Binder mutations against an AraC-family transcriptional regulator

The site on this target, an AraC-family transcriptional regulator from Pseudomonadota (possibly a single domain of it), posed a problem of mixed chemistry. Aromatic and aliphatic side chains lay among arginines and acidic residues on a largely helical surface, and covering such a surface risks cutting charged groups off from water.

Target sequence: MAMQVARRLVVFVKRPGGQSQFSAALAAQTSAGGAFDGLHGWMASNLNGDLSVERLAEEARMSPRNFARRYVDEVGRTPAKTVSAMRLEAASRALAESRRPLKRIALDCGFGSEQNLRRAFVRSFGVLPLDYRERFASALR

Starting sequence of the 70-residue minibinder: NPEERFEELAEQFETLAERAVEKGNIERADKIRAALEFFQKRFQAAGNEESMEGLIALLQQALEYFQQNQ

Backbone model:
């Protein structure tokens, strides 16, 4: 007679839920008010382009100073931090869903270079992009 | 709380490994478990909550991808 130790642990562990709430794009979309939902959609479609505070303010039809202040008040983080998070989410998705080289992913997602992507990925996630691809994305495919 | 969130993810990945075993894919199950052990060590070594939340978000995205492509 063998009792699964993992089964006992699973019985007391919480159900999965709200997992998508930690997505950078989804977190930005679920911010209270929704005042910048249109801007966030546009940013997600333009990751490899100019997403400077000046360009975002222009897209939001505000002065840069007013935009930056209002964005932090409404969203809870700076525009630059949101841009970085969206780019990293797109990169992690490309690592999981494709076999594109890291250099290509960095360009497509707006990092400019593989080195920039690696540095940002480690700073935000604590792991190298290729470690993620090789250990989790490959295992899960 | 990040520790609870990470433990929930770890259980879901263990479920994936168990399913791989049921399908006879022992090599896949071993890879899933080895990858989980690697990321558990990095989660424990994370020096701040922002790094913990980032790792949780990354692993959650990977889990969602696998569940959609089963």
């Amino acid at each position: 007679m063998a009792m699964q130790v993992a089964r006992r642990l699973v019985v007391f562990v919480k159900r999965p839920g709200g997992q998508s709430q930690f997505s950078a794009a989804l977190a930005a979309q679920t911010s209270a008010g929704g005042a910048f939902d249109g801007l966030h959609g546009w940013m997600a479609s333009n990751l490899n382009g100019d997403l400077s505070v000046e360009r975002l303010a222009e897209e939001a039809r505000m002065s840069p100073r007013n935009f930056a202040r209002r964005y932090v008040d409404e969203v809870g983080r700076t525009p630059a931090k949101t841009v970085s998070a969206m780019r990293l989410e797109a990169a992690s998705r490309a690592l999981a869903e494709s076999r594109r080289p890291l250099k290509r992913i960095a360009l497509d997602c707006g990092f400019g270079s593989e080195q920039n992507l690696r540095r940002a990925f480690v700073r935000s996630f604590g792991v190298l992009p290729l470690d993620y691809r090789e250990r989790f994305a490959s295992a899960l495919r | 709380n990040p520790e609870e969130r990470f433990e929930e993810l770890a259980e879901q990945f263990e479920t994936l490994a168990e399913r791989a075993v049921e399908k006879g894919n022992i090599e896949r199950a071993d890879k899933i478990r080895a990858a989980l052990e690697f990321f558990q060590k990095r989660f424990q070594a994370a020096g701040n909550e922002e790094s913990m939340e980032g790792l949780i978000a990354l692993l959650q995205q990977a889990l969602e991808y696998f569940q959609q492509n089963q």

The starting design met the target through its second and third helices. Each mutation was made on the current lead, the best design up to that point. All structures and binding outcomes came from computation, not measurement.

1. With Phe39Tyr, predicted binding went down. In the starting design, this helix 2 phenylalanine lay against target Tyr132 and Arg135. The variant could not be placed reliably, so a penalty for burying the added hydroxyl was only a possible explanation. Phenylalanine stayed.

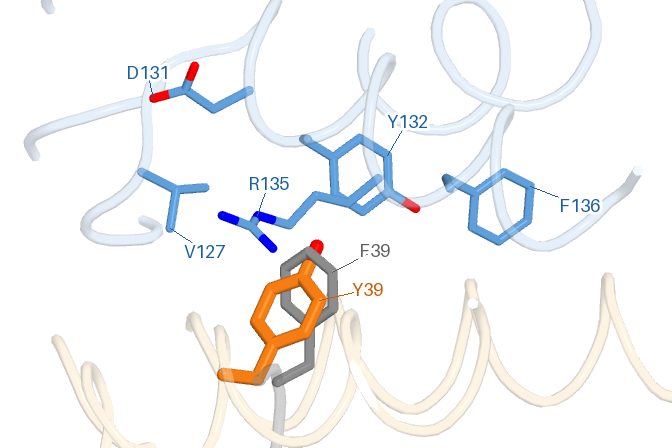
Phe39Tyr, with the old side chain gray, the new one orange, and target Val127, Asp131, Tyr132, Arg135 and Phe136 blue. In every panel, a dashed line is a polar contact in that particular model; the text counts only contacts that most of the models share.

2. The Ala35Gly variant was predicted to associate far more readily than the starting design. The helix 2 alanine had rested on target Arg135, whereas glycine only grazed Arg135 and Phe136, and the binder shifted. Removing the methyl group may have let the helix settle into a better position overall. This design became the current lead.

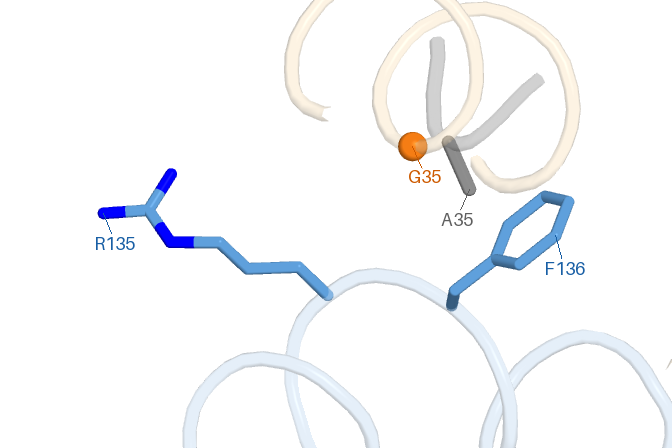
Ala35Gly beside target Arg135 and Phe136.

3. The Tyr65Trp variant showed essentially unchanged predicted binding. Tyrosine, on helix 3, had contacted target Ala96, Glu97, Leu140 and Arg141. In a shifted pose, tryptophan kept only Ala96 and Glu97, while binder Arg28 gained a hydrogen bond to the backbone of target Arg141. Gains and losses may have cancelled, and the lead was retained.

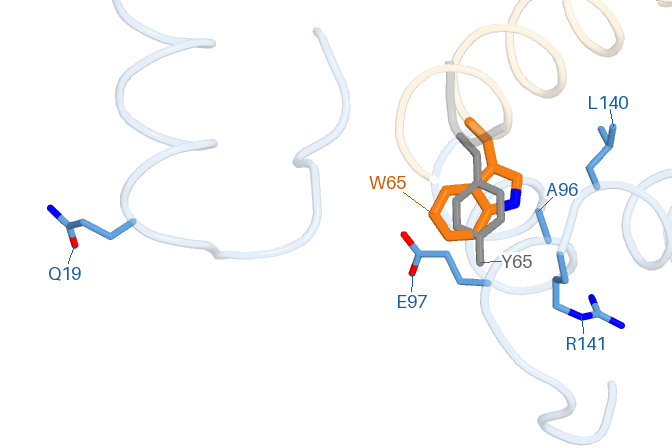
Tyr65Trp with target Ala96, Glu97, Leu140 and Arg141.

4. With Gln68His, predicted binding stayed about level. This glutamine near the end of helix 3 had no stable target contact, and histidine merely brushed target Val11. Binder Arg28 lost its hydrogen bond to the backbone of target Leu140, with no evident net cost. The mutation was not kept.

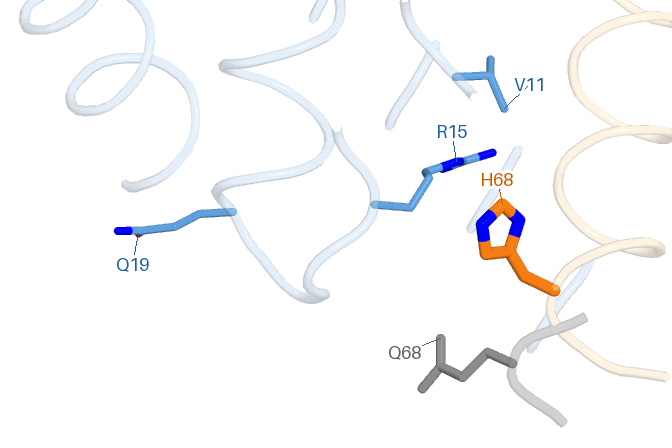
Gln68His with target Val11, Arg15 and Gln19.

5. The Leu55Ile variant was expected to associate about as readily as the current lead. The helix 3 leucine had lightly touched target Phe125 and Val127, and isoleucine grazed only Phe125. Moving the branch point preserved size and hydrophobicity, which apparently sufficed. Leucine remained.

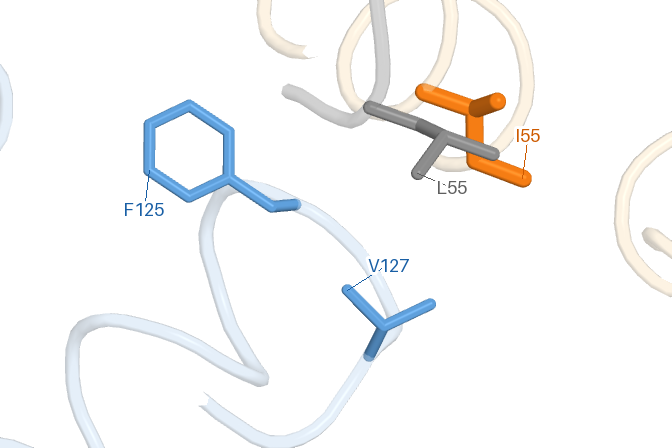
Leu55Ile beside target Phe125 and Val127.

6. The Leu58Ala variant showed greatly reduced predicted binding. From helix 3, leucine had nestled against target Phe121, Phe125 and Tyr132, but alanine reached only Phe125. The binder moved, gaining contacts from Lys31 to target Ser138 and from Phe38 to target Val127, plus a hydrogen bond from its Ala62 backbone to target Tyr132. Binder Arg28 lost its bond to the target's Leu140 backbone. The new contacts apparently could not make up for leaving the aromatic cluster underfilled.

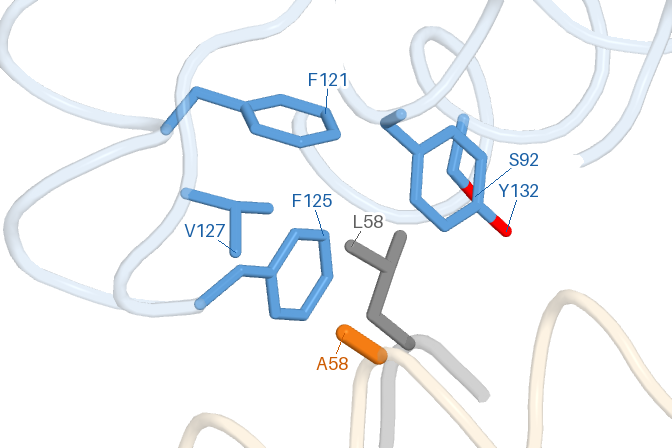
Leu58Ala among target Phe121, Phe125 and Tyr132.

7. With Glu64Tyr, computed binding hardly moved. The helix 3 glutamate had skimmed target Gln19, and tyrosine found no lasting partner in the altered pose. The ring seemingly had nothing to lie against, and it was not adopted.

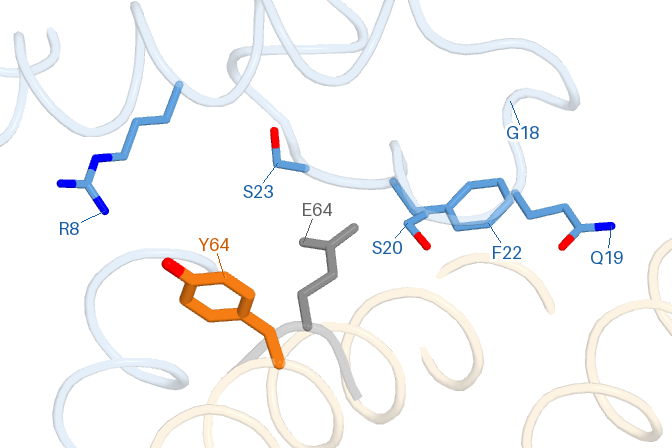
Glu64Tyr with target Arg8, Gln19, Ser20 and Phe22.

8. The Tyr65Lys variant was predicted to associate less readily than the current lead. Lysine kept tyrosine's contact with target Glu97 but lost Ala96, Leu140 and Arg141. A positive charge near a glutamate can look attractive, yet nonpolar coverage appeared to be worth more here. Tyrosine stayed.

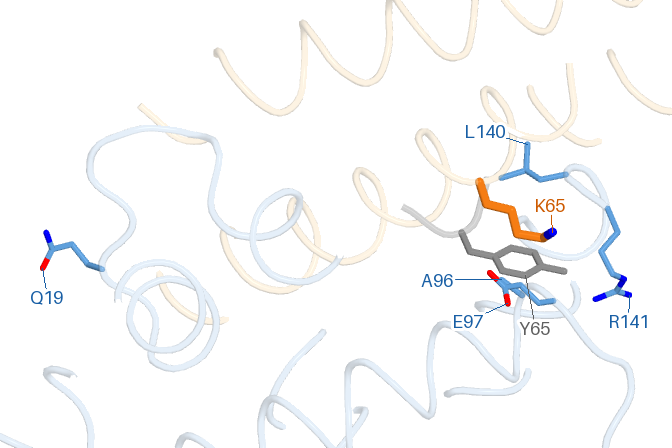
Tyr65Lys with target Ala96, Glu97, Leu140 and Arg141.

9. The Ala57Val variant showed improved predicted binding. Alanine on helix 3 had made no persistent target contact, while valine just reached target Phe125 as the binder repositioned. So light a touch hardly explained the gain, and the added nonpolar bulk may have acted through the change in pose. Val57 joined Gly35 in the current lead.

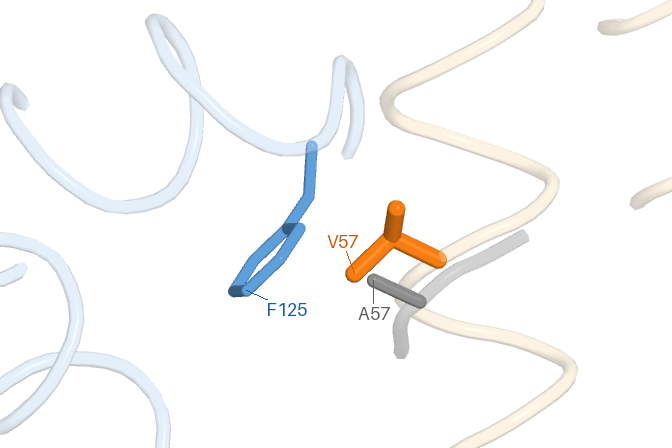
Ala57Val beside target Phe125.

10. With Leu55Gln, predicted binding fell steeply. Leucine had only brushed target Phe125 and Val127, and the variant gave no dependable pose. Since isoleucine had been tolerated, the polar amide was the likely problem, whether at the interface or within the binder's own packing.

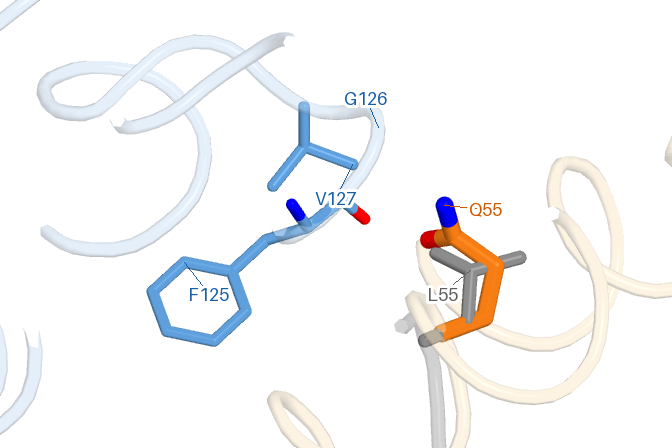
Leu55Gln laid onto the earlier design's pose, with target Phe125, Gly126 and Val127.

11. The Phe38Thr variant was expected to associate far less readily than the current lead. The helix 2 ring had lain against target Asp131 and Arg135, whereas threonine scarcely reached Arg135 and the pose changed. Charged side chains also offer surfaces for packing, and threonine was probably too short to use them.

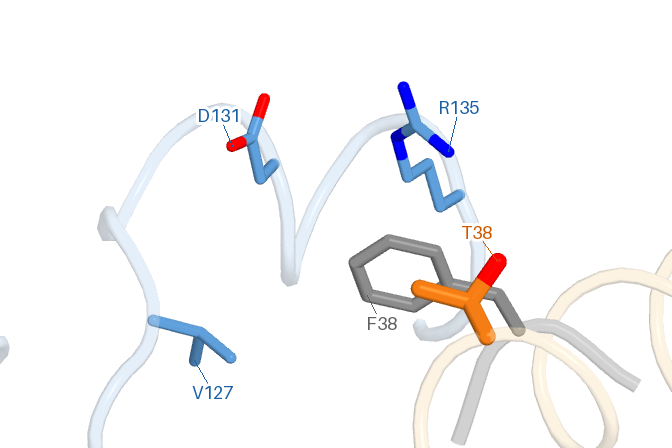
Phe38Thr with target Val127, Asp131 and Arg135.

12. The Ala34Asp variant showed little change in predicted binding. Neither residue at this helix 2 position held a target contact, so the new charge probably stayed in water. Binder Lys31 gained a hydrogen bond to target Ser138 and binder Phe38 picked up target Val127, without net benefit. The lead kept alanine.

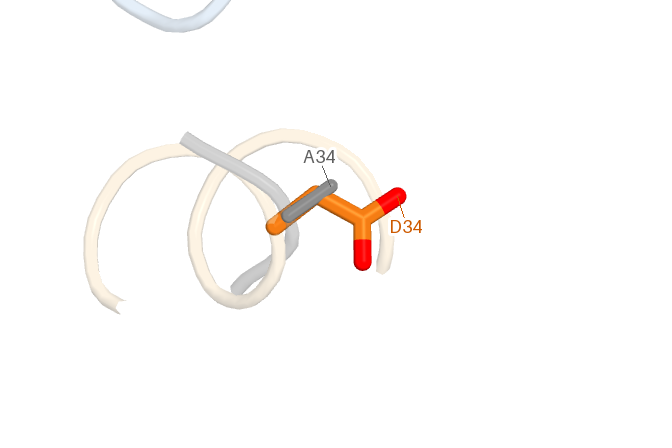
Ala34Asp, with no target residue near enough to be drawn.

13. With Leu58Met, predicted binding dropped sharply. Leucine had fitted against target Phe121, Phe125 and Tyr132, and no trustworthy pose emerged for methionine. Together with the alanine result, this suggested that the cluster required leucine's size and branched shape as well as its hydrophobicity.

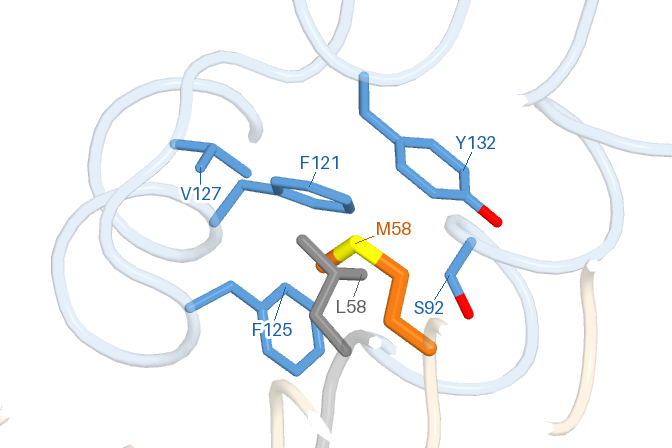
Leu58Met among target Phe121, Phe125 and Tyr132.

14. The Tyr65Met variant was computed to associate about as readily as the current lead. In that lead, tyrosine contacted target Arg93, Ala96 and Leu140 and hydrogen-bonded to the Arg93 backbone. Methionine kept the packing in a shifted pose but lacked the bond, suggesting that nonpolar contact mattered more than the hydroxyl. It was not carried forward.

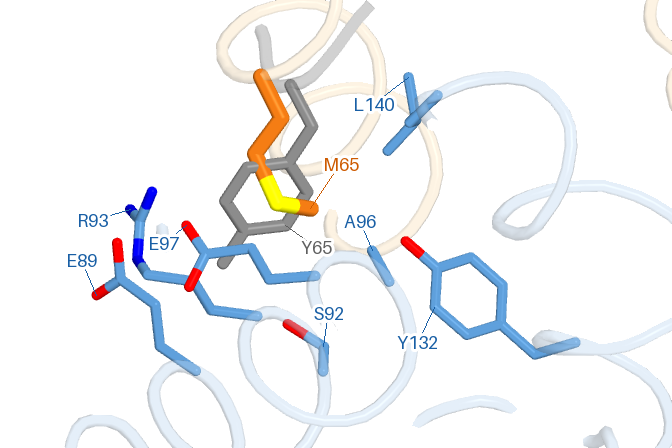
Tyr65Met with target Arg93, Ala96, Glu97 and Leu140.

15. The Leu55Ile variant, now made with Val57 present, again showed roughly unchanged predicted binding. Isoleucine retained the glancing contact with target Phe125 and lost that with Val127, this time with a shift in pose. Either branched aliphatic residue seemed adequate, and leucine stayed.

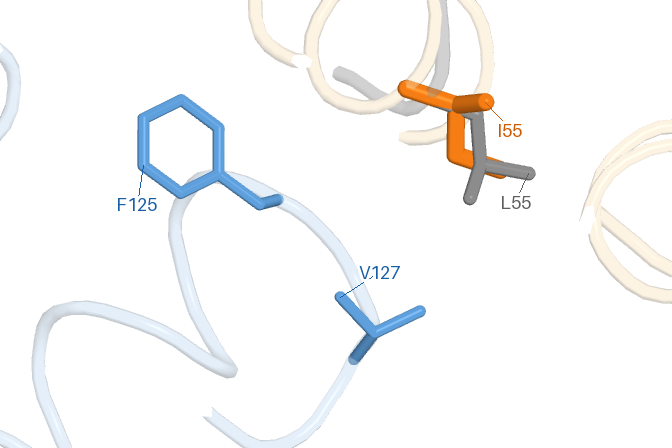
Leu55Ile with target Phe125 and Val127.

16. With Tyr65Trp, retried on the lead containing Val57, predicted binding went up. Tryptophan gave up tyrosine's packing and hydrogen bond with target Arg93, kept Ala96 and Leu140, and added Glu97 and Arg141. As the pose changed, binder Phe13 and Ile32 reached target Leu140 and binder Phe38 reached target Val127. Binder Arg42 lost both Val127 and its hydrogen bond to the target's Gly126 backbone. The same mutation had been neutral in design 3, which lacked only Val57, so valine may have positioned the binder to benefit from the larger ring. This became the current lead.

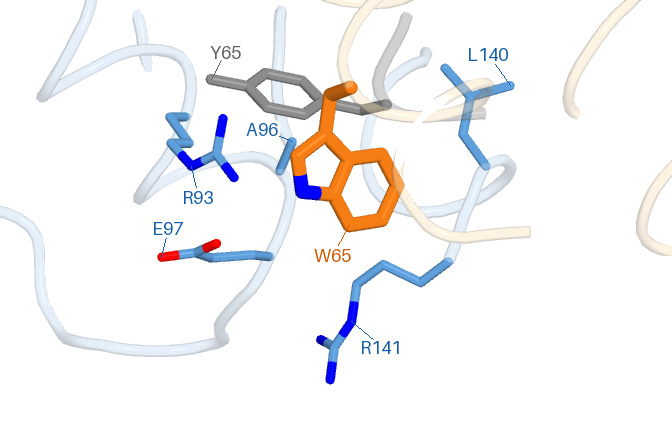
Tyr65Trp, with the old binder laid onto the new pose, near target Arg93, Ala96, Glu97, Leu140 and Arg141.

17. The Phe38Trp variant was predicted to associate far less readily than the current lead. Tryptophan kept target Val127 and Arg135 but exchanged Asp131 for Tyr132. The binder shifted, and its Glu64 gained a salt bridge with target Arg93. However, its Phe13 left target Phe136 and Leu140, and its Arg28 lost a hydrogen bond to the target's Ala139 backbone. The bulkier ring may have levered the binder away from the target's C-terminal end.

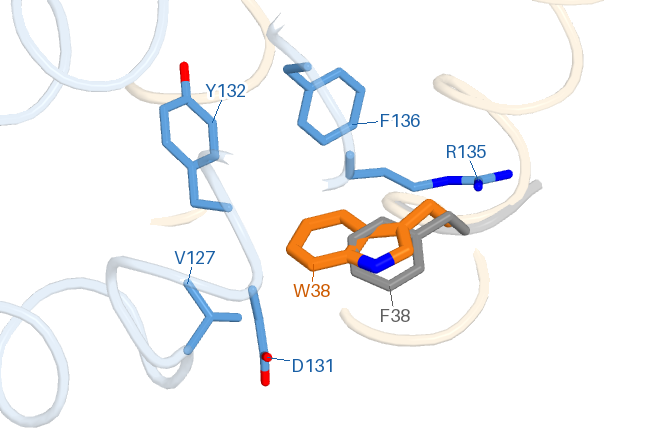
Phe38Trp, with the old binder laid onto the new pose, near target Val127, Asp131, Tyr132 and Arg135.

18. The Leu55Gln variant, repeated with Trp65 present, showed greatly reduced predicted binding. Leucine had still only skimmed target Phe125 and Val127, and the variant's placement was again uncertain. Contacts alone did not explain the loss, but its recurrence supported a need for hydrophobicity here.

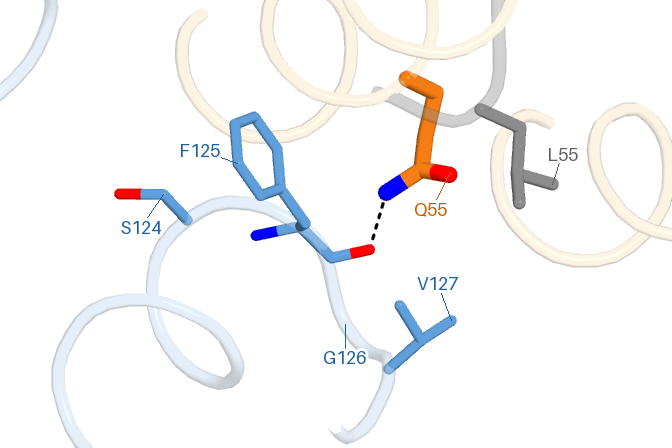
Leu55Gln with target Ser124, Phe125, Gly126 and Val127.

The best overall was design 16, carrying Ala35Gly, Ala57Val and Tyr65Trp. It was predicted to bind far better than the starting design, and its interface was modelled with confidence.

Final sequence: NPEERFEELAEQFETLAERAVEKGNIERADKIRAGLEFFQKRFQAAGNEESMEGLIVLLQQALEWFQQNQ

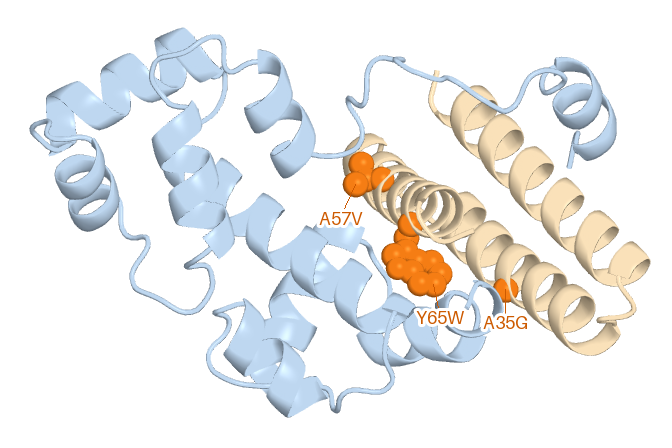
The final complex, with the target pale blue, the binder pale orange, and side chains that differ from the start as orange spheres.

The predictions favored a closely fitted, largely nonpolar binder face. They called for leucine at 58 against target Phe121, Phe125 and Tyr132, phenylalanine at 38 across target Val127, Asp131 and Arg135, and phenylalanine at 39 against target Val127, Tyr132 and Phe136. They preferred glycine at 35, leucine or isoleucine at 55, and valine at 57, which finally rested on target Phe22. With that valine present, tryptophan did best at 65, spanning target Ala96, Glu97, Leu140 and Arg141. Hydrogen bonds from binder Arg28 to the target's C-terminal backbone and from binder Gln61 to target Ser92 accompanied this packing, although neither position was varied. The mutations tried at 34, 64 and 68 offered no advantage. The predictions argued against glutamine at 55, lysine at 65, a hydroxyl on Phe39, and changes to the size or shape of Phe38 and Leu58.